# Editing a nanobody against an SH3 domain-containing protein

The target is a histone acetyltransferase Rv0428c-like SH3 domain-containing protein from Micromonosporaceae, possibly one domain of it: MLGPQDVGHRVVVRRVVGVRDNRPLLTDALGTLTSITPTDLTIRTEAGQLTIARRSVVAAKRVPPPPQRRPGRG

The starting binder is a nanobody of 125 residues: QVQLVETGGGLVQAGGSLRLSCAASGRNARLILSAWFRQAPGTEREFVALISRNGNTFYADSVKGRFVISRDNDKNMAYLQMNSLKSEDTAIYYCGAHDNWSFSLDDRYIDIPYWGQGTQVTVSS

Predicted structure:
């Protein structure tokens, strides 16, 4: 479970994003935790800022820094 | 290596109540998510409810306000309280669970890997 101590750290958040074809749809979101409130998490992902409702979260944790990517990929 | 066993099914009159239980056992039976699905004859298995380890819940629209999912993390139990039962709730109810997780770096949907054998719920009019 994430708290204020996790702000600034890389995290993964597994959440329910909907229900389709009679099953829950769960996805992981990966990025740097930028803020946390009683109702929301905000993470900075490669695709931009993502705000996640805390009530949608099924699991979250800190993760290690990303593996090195090839330098110079623009 | 998680085994799930559902109990509490049976025959109940419409308008009545029933409580299902799902017991988890085996190595690392620490569940991050527990869920209930159901399947009536001639239909696909459908989502009923889920609960995360920290208590967040989601319900199918057909059961909102009538069913309540809960869990007891110390006992590795999940429960489904079914109230105001209707004949269309007749089905085999299955418990599903996720016992840990590795994260994904993309938007792919995540399957529920463990399932019980099911318990029959029959609602008579």
């Amino acid at each position: 479970m994430l708290g204020p101590q996790d702000v600034g750290h890389r995290v993964v958040v597994r959440r329910v994003v909907g229900v389709r074809d009679n099953r829950p749809l769960l996805t992981d979101a990966l990025g740097t935790l930028t803020s946390i409130t009683p109702t929301d998490l905000t993470i900075r992902t490669e695709a931009g800022q993502l705000t996640i409702a805390r009530r949608s979260v099924v699991a979250a944790k800190r993760v290690p820094p990303p593996p090195q990517r090839r330098p110079g990929r623009g | 290596q998680v085994q799930l066993v559902e109990t509490g099914g049976g025959l109940v009159q419409a308008g009545g109540s029933l409580r299902l239980s799902c017991a988890a056992s085996g190595r690392n039976a620490r569940l991050i998510l527990s869920a209930w699905f159901r399947q009536a004859p001639g239909t696909e298995r459908e989502f009923v409810a889920l609960i995360s380890r920290n208590g967040n819940t989601f319900y199918a629209d057909s059961v909102k306000g009538r069913f309540v999912i809960s869990r007891d993390n110390d006992k590795n139990m999940a429960y489904l309280q079914m109230n105001s039962l209707k004949s269309e709730d007749t089905a085999i109810y299955y418990c599903g669970a996720h016992d840990n997780w590795s994260f994904s770096l993309d938007d792919r949907y995540i399957d529920i890997p463990y399932w019980g054998q099911g318990t029959q719920v029959t609602v008579s009019s």

The target site consists mainly of strands bearing V12, R14, V16, P24 to D28 and V58, with a short helix at R54 to S56. The binder meets it with framework residues and all three complementarity-determining loops, CDR1 to CDR3. Numbering is sequential along each chain, not by an antibody scheme.

Every structure and outcome here is computed, not measured in a laboratory. Each design edits the running best, initially the starting binder.

## Design 1: N100R and Y109F

Carrying N100R and Y109F in CDR3, the binder is predicted to bind about as well as the running best. Binder N100 has no steady contact, and arginine only grazes target R14. Phenylalanine keeps the tyrosine's contact with target L25 but loses target T27, apparently at little net cost. Neither edit is kept.

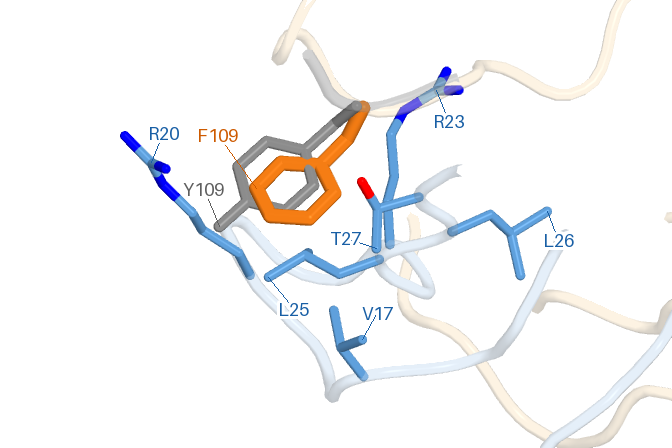
Y109F near target L25 and T27, with the old side chain gray, the new one orange and target residues blue. Only one of the repeated predictions is pictured each time, with dashes for its possible hydrogen bonds; some don't hold up in repeat predictions, and the text doesn't count them.

## Design 2: H98E and F103I

On this prediction, H98E and F103I in CDR3 would make binding stronger. Binder H98 hydrogen-bonds to target R14, whereas glutamate forms a salt bridge, a natural match for arginine's positive charge. Isoleucine at 103 stays against target V12 and trades target V63 for D28.

Elsewhere, binder S104 gains a backbone-to-backbone hydrogen bond with target D28, and binder D107 bonds to target T27. Some framework and CDR2 contacts disappear, and binder R108 approaches the like-charged target R14. The salt bridge plausibly helps, though neither edit is tested alone. This becomes the running best.

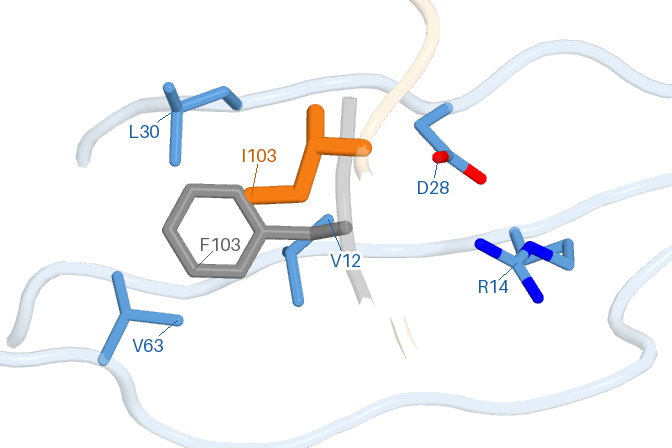
F103I among target V12, R14, D28, L30 and V63.

## Design 3: L33P and N100G

The predicted effect of L33P and N100G on target engagement is a large reduction, with no reliable bound arrangement. In the running best, binder L33 in CDR1 rests against target V58, and N100 makes a backbone hydrogen bond to target R14. Proline restricts a backbone and glycine loosens it, so either could disturb its loop. Both are discarded.

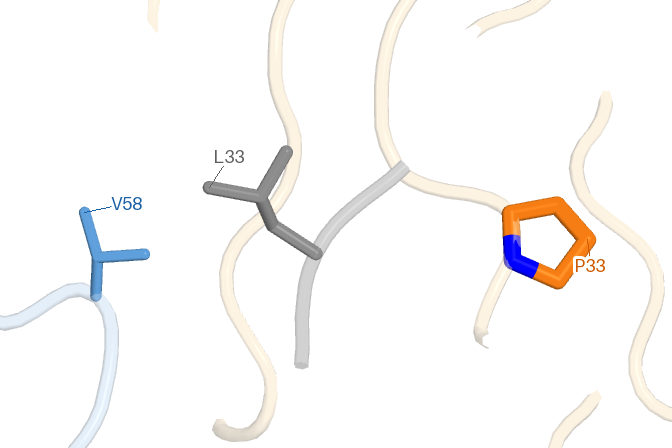
L33P beside target V58, with the variant laid onto the earlier design's pose.

## Design 4: W101G and S104E

With W101G and S104E in CDR3, the binder is expected to bind far more weakly than the running best. Binder W101 covers target V12, R14 and A59 to K61, while S104 makes backbone hydrogen bonds with target D28. Glycine removes the broad ring, and glutamate brings negative charge near an aspartate. No dependable complex emerges to show which matters, and both are dropped.

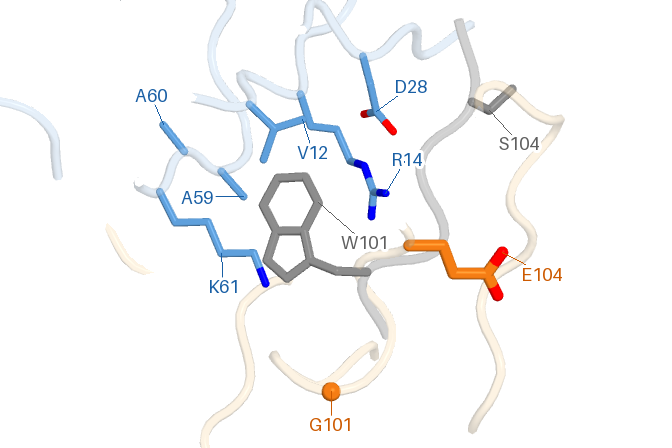
W101G and S104E laid onto the earlier design's pose, near target V12, R14, D28 and K61.

## Design 5: L33Y and L50G

On this prediction, L33Y and L50G would make binding much weaker. The binder's leucines supply nonpolar contacts, L33 with target V58 and L50, in CDR2, with target P24. Tyrosine may crowd the first and glycine may leave a gap at the second, but the variant's placement is too uncertain to tell. Neither is retained.

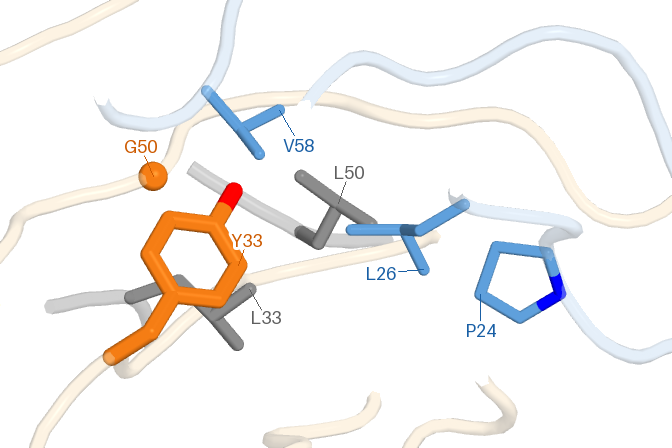
L33Y and L50G with target P24, L26 and V58.

## Design 6: F58M and N100I

For F58M and N100I, computed engagement falls far below the running best, without a trustworthy pose. Binder F58 in CDR2 lies against target V16 and S56, where flexible methionine may substitute poorly for a flat ring. Branched isoleucine could also disturb the backbone bond from binder position 100 to target R14. The pair is set aside.

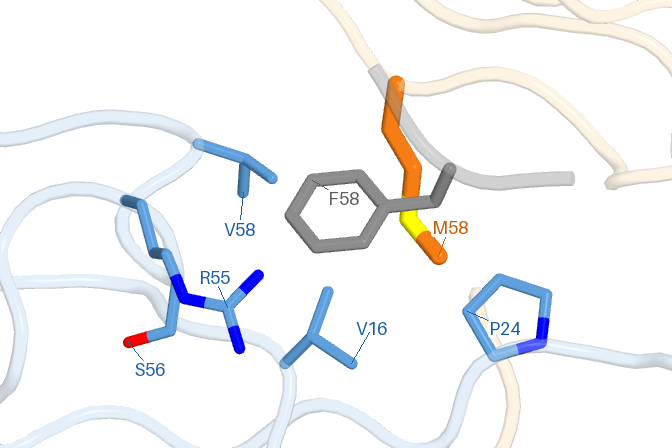
F58M near target V16, P24, S56 and V58.

## Design 7: L33I and F58S

Carrying L33I and F58S, the binder is predicted to be greatly impaired in binding, and it finds no convincing position. Isoleucine preserves the nonpolar character facing target V58 but changes its shape. Serine removes the ring that covers target V16 and S56, echoing the loss in design 6, although L33I could also be responsible. Neither edit stays.

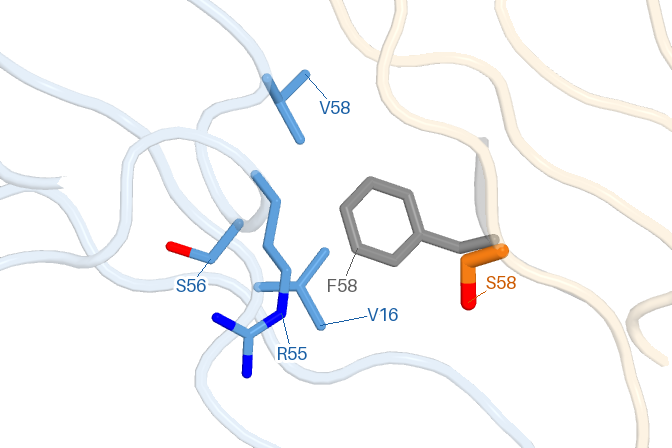
F58S laid onto the earlier design's pose, near target V16, R55, S56 and V58.

## Design 8: S52A and D99L

On this prediction, S52A and D99L would leave binding much the same. Alanine at 52 in CDR2 touches target V58 just as serine does, suggesting that the hydroxyl is dispensable. Neither aspartate nor leucine at 99 in CDR3 steadily reaches the target. The running best stands.

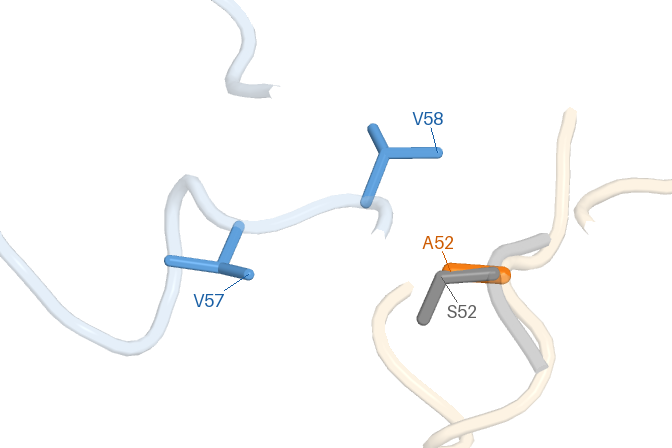
S52A beside target V57 and V58.

## Design 9: F58W and Y109W

With F58W and Y109W, modelled engagement is comparable to the running best. Binder W58 keeps target V16 and S56 and adds target V58, consistent with this position accepting a large ring. Binder W109 retains contact with target R20, R23 and L25 but loses the tyrosine's hydrogen bond to target D21. The extra bulk brings no evident advantage and is not kept.

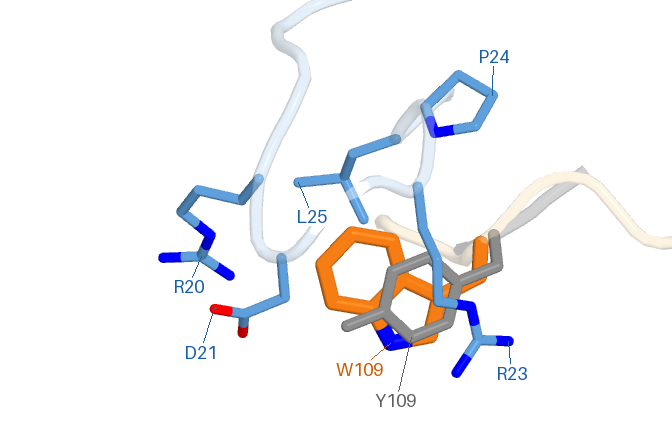
Y109W near target R20, D21, R23 and L25.

## Design 10: Y109P and P113D

Carrying Y109P and P113D in CDR3, the binder is predicted to bind far better than the running best. Proline at 109 keeps only target L25, giving up target R20 and R23 and the hydrogen bond to target D21. Position 113 makes no steady contact before or after.

The contacts do not explain the gain. Removing one proline and introducing another may favor the loop's bound shape, but the edits cannot be credited separately. Both enter the running best.

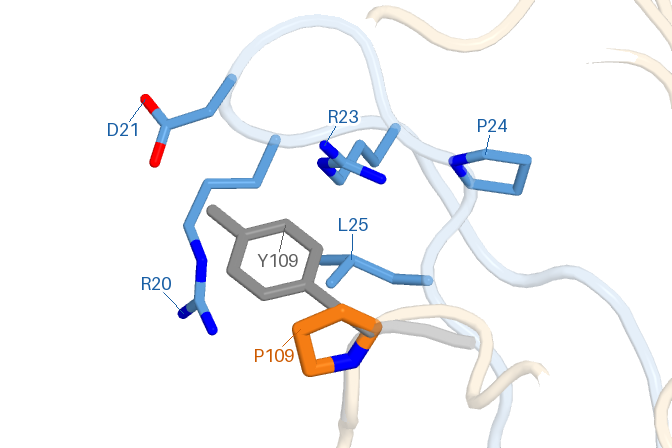
Y109P with target R20, D21, R23 and L25.

## Design 11: W101G and S104E

On this prediction, W101G and S104E would weaken binding relative to the new running best. Binder G101 gives up the tryptophan's contacts with target A59 and K61 and only brushes target R14, while binder N100 loses its backbone bond to that arginine. Binder E104 preserves the backbone bonds with target D28. The penalty is milder than in design 4, suggesting that the surrounding loop matters. The pair is again dropped.

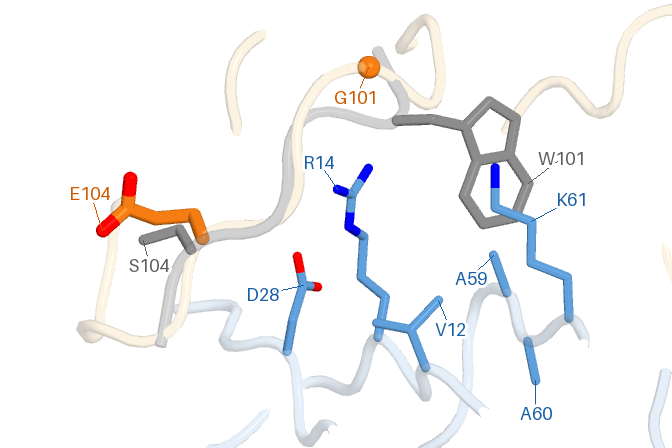
W101G and S104E near target R14, D28, A59 and K61.

## Design 12: L33V and S52R

The predicted effect of L33V and S52R is a steep fall in engagement, leaving no credible complex. Both original residues touch target V58. Valine shortens the reach from position 33, while arginine puts a long, charged chain where small serine and alanine fit. Either could spoil the packing, and neither is adopted.

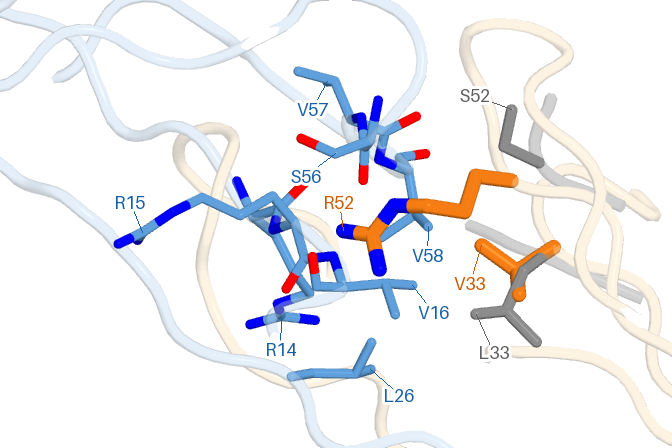
S52R and L33V laid onto the earlier design's pose, near target R14, V16 and V58.

## Design 13: S104W and D107N

With S104W and D107N in CDR3, the binder is expected to bind less well than the running best. Tryptophan preserves the backbone bonds with target D28. Asparagine loses the aspartate's hydrogen bond to target T27 and only skims target V17, L26 and T27, although binder D106 gains a backbone bond to T27. The lost bond or the added bulk may contribute. Both edits are discarded.

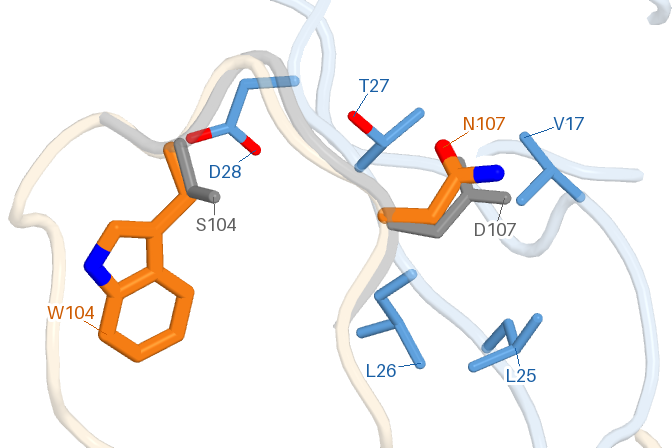
D107N and S104W near target V17, L26, T27 and D28.

## Design 14: L50V and L105D

On this prediction, L50V and L105D would make binding much weaker. Shorter valine at 50 loses target P24. In CDR3, L105 lightly touches target T27, D28 and L30, whereas aspartate makes a backbone bond to T27 as binder D107 loses its own bond there. Lost nonpolar contact and a negative charge near target D28 are both plausible costs. The running best is unchanged.

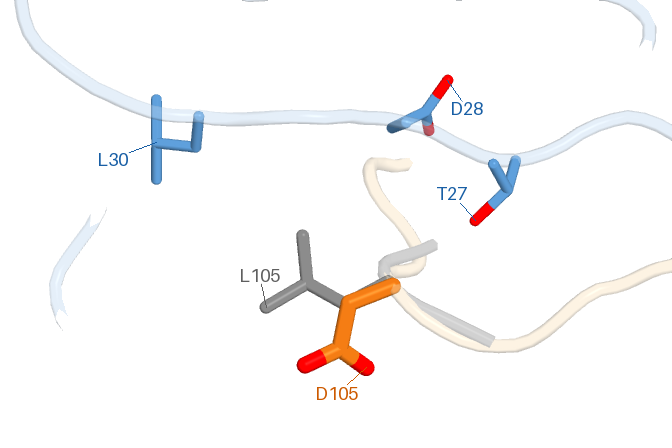
L105D beside target T27, D28 and L30.

## Design 15: S52A and I110L

For S52A and I110L, computed engagement improves on the running best. Binder A52 still touches target V58. In CDR3, L110 keeps the isoleucine's backbone bond with target P24 and contact with target L26, and adds packing against target R23 and P24. Binder N54 and N56 gain hydrogen bonds to the backbone of target V57 and R55, respectively.

Since S52A accompanies no gain in design 8, leucine's fit is the likelier explanation, though it is not isolated. Both edits are carried forward.

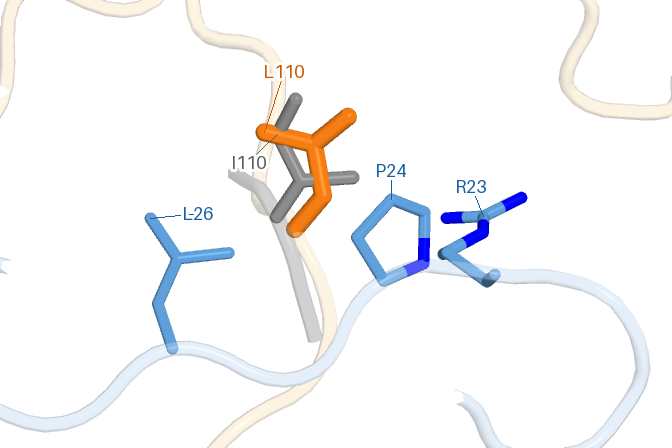
I110L against target R23, P24 and L26.

## Design 16: W101G and D106R

Carrying W101G and D106R in CDR3, the binder is essentially unchanged in predicted binding. Binder W101 now touches only target K61. Glycine gives that up but makes a backbone bond to target R14, while binder N100 loses one. Position 106 remains in faint contact with target L26 and T27 despite the charge reversal. The tryptophan appears dispensable in this setting, but neither edit is kept.

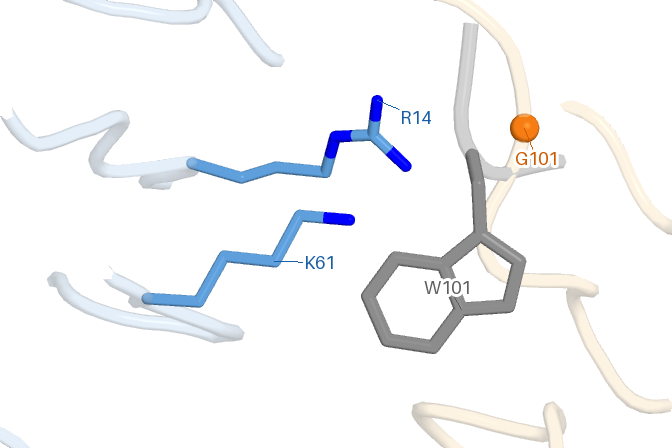
W101G near target R14 and K61.

## Design 17: S102P and D107P

On this prediction, S102P and D107P in CDR3 would make binding weaker. Binder P102 retains the backbone bond to target R14, while P107 exchanges the hydrogen bond with target T27 for packing against target V17 and L25. Binder N100, R108 and L110 lose contacts with target R14, L26 and R23, respectively, suggesting that the prolines shift the loop. Both are dropped.

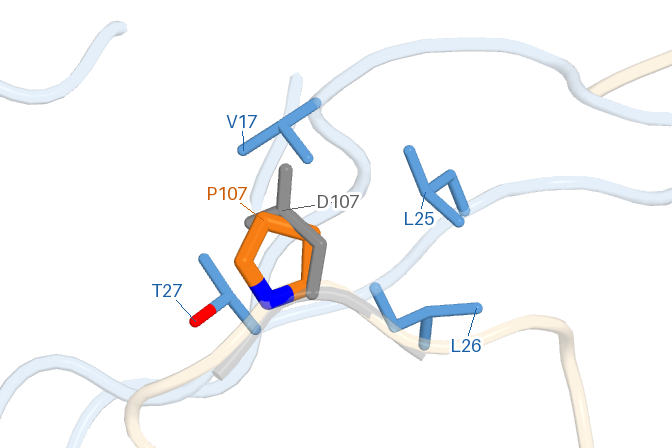
D107P near target V17, L25, L26 and T27.

## Design 18: S104D and D107P

With S104D and D107P, modelled engagement is comparable to the running best. Binder P107 loses the hydrogen bond to target T27, but D104 and L105 gain backbone bonds to it, perhaps compensating. Binder D104 also keeps its bonds with target D28, so negative charge at 104 is not always harmful. Neither edit is retained.

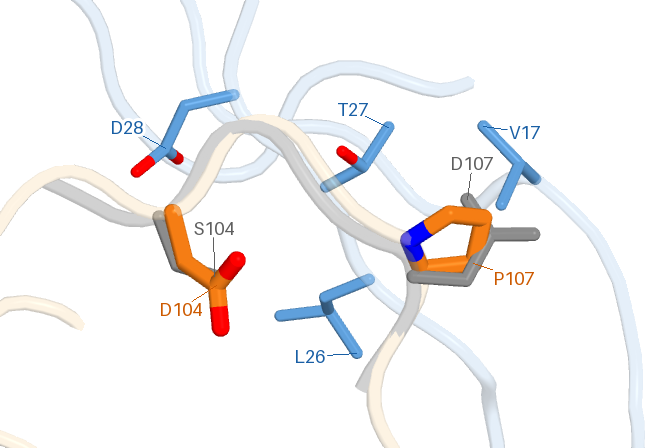
S104D and D107P with target V17, L26, T27 and D28.

## What the predictions favor

The overall best is design 15, carrying S52A, H98E, F103I, Y109P, I110L and P113D. It is predicted to bind far better than the starting binder, with a confidently modelled interface.

Its sequence is: QVQLVETGGGLVQAGGSLRLSCAASGRNARLILSAWFRQAPGTEREFVALIARNGNTFYADSVKGRFVISRDNDKNMAYLQMNSLKSEDTAIYYCGAEDNWSISLDDRPLDIDYWGQGTQVTVSS

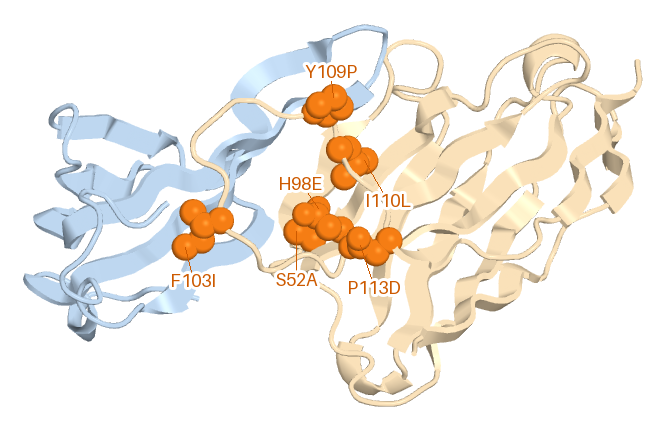
The whole final complex, with the target pale blue, the binder pale orange and side chains that differ from the start as orange spheres.

The predictions favor a CDR3 that hydrogen-bonds to the target backbone at P24, L26 and D28, with binder E98 pairing with target R14 and binder I103 against target V12. Proline at 109 and leucine at 110 suit the target's R23 to L26 stretch, accompanied by aspartate at binder 113. A hydrogen bond to target T27 also seems useful, whether from binder D107 or the nearby backbone.

Outside CDR3, they favor leucines at binder 33 and 50, a small residue at 52 facing target V58, and an aromatic ring at 58 over target V16. Binder N54 and N56 supply hydrogen bonds to the target backbone in and beside the helix. Since all edits come in pairs, the cautions are inferences: avoid replacing binder L33, shortening L50, putting a long charged residue at 52 or removing the ring at 58.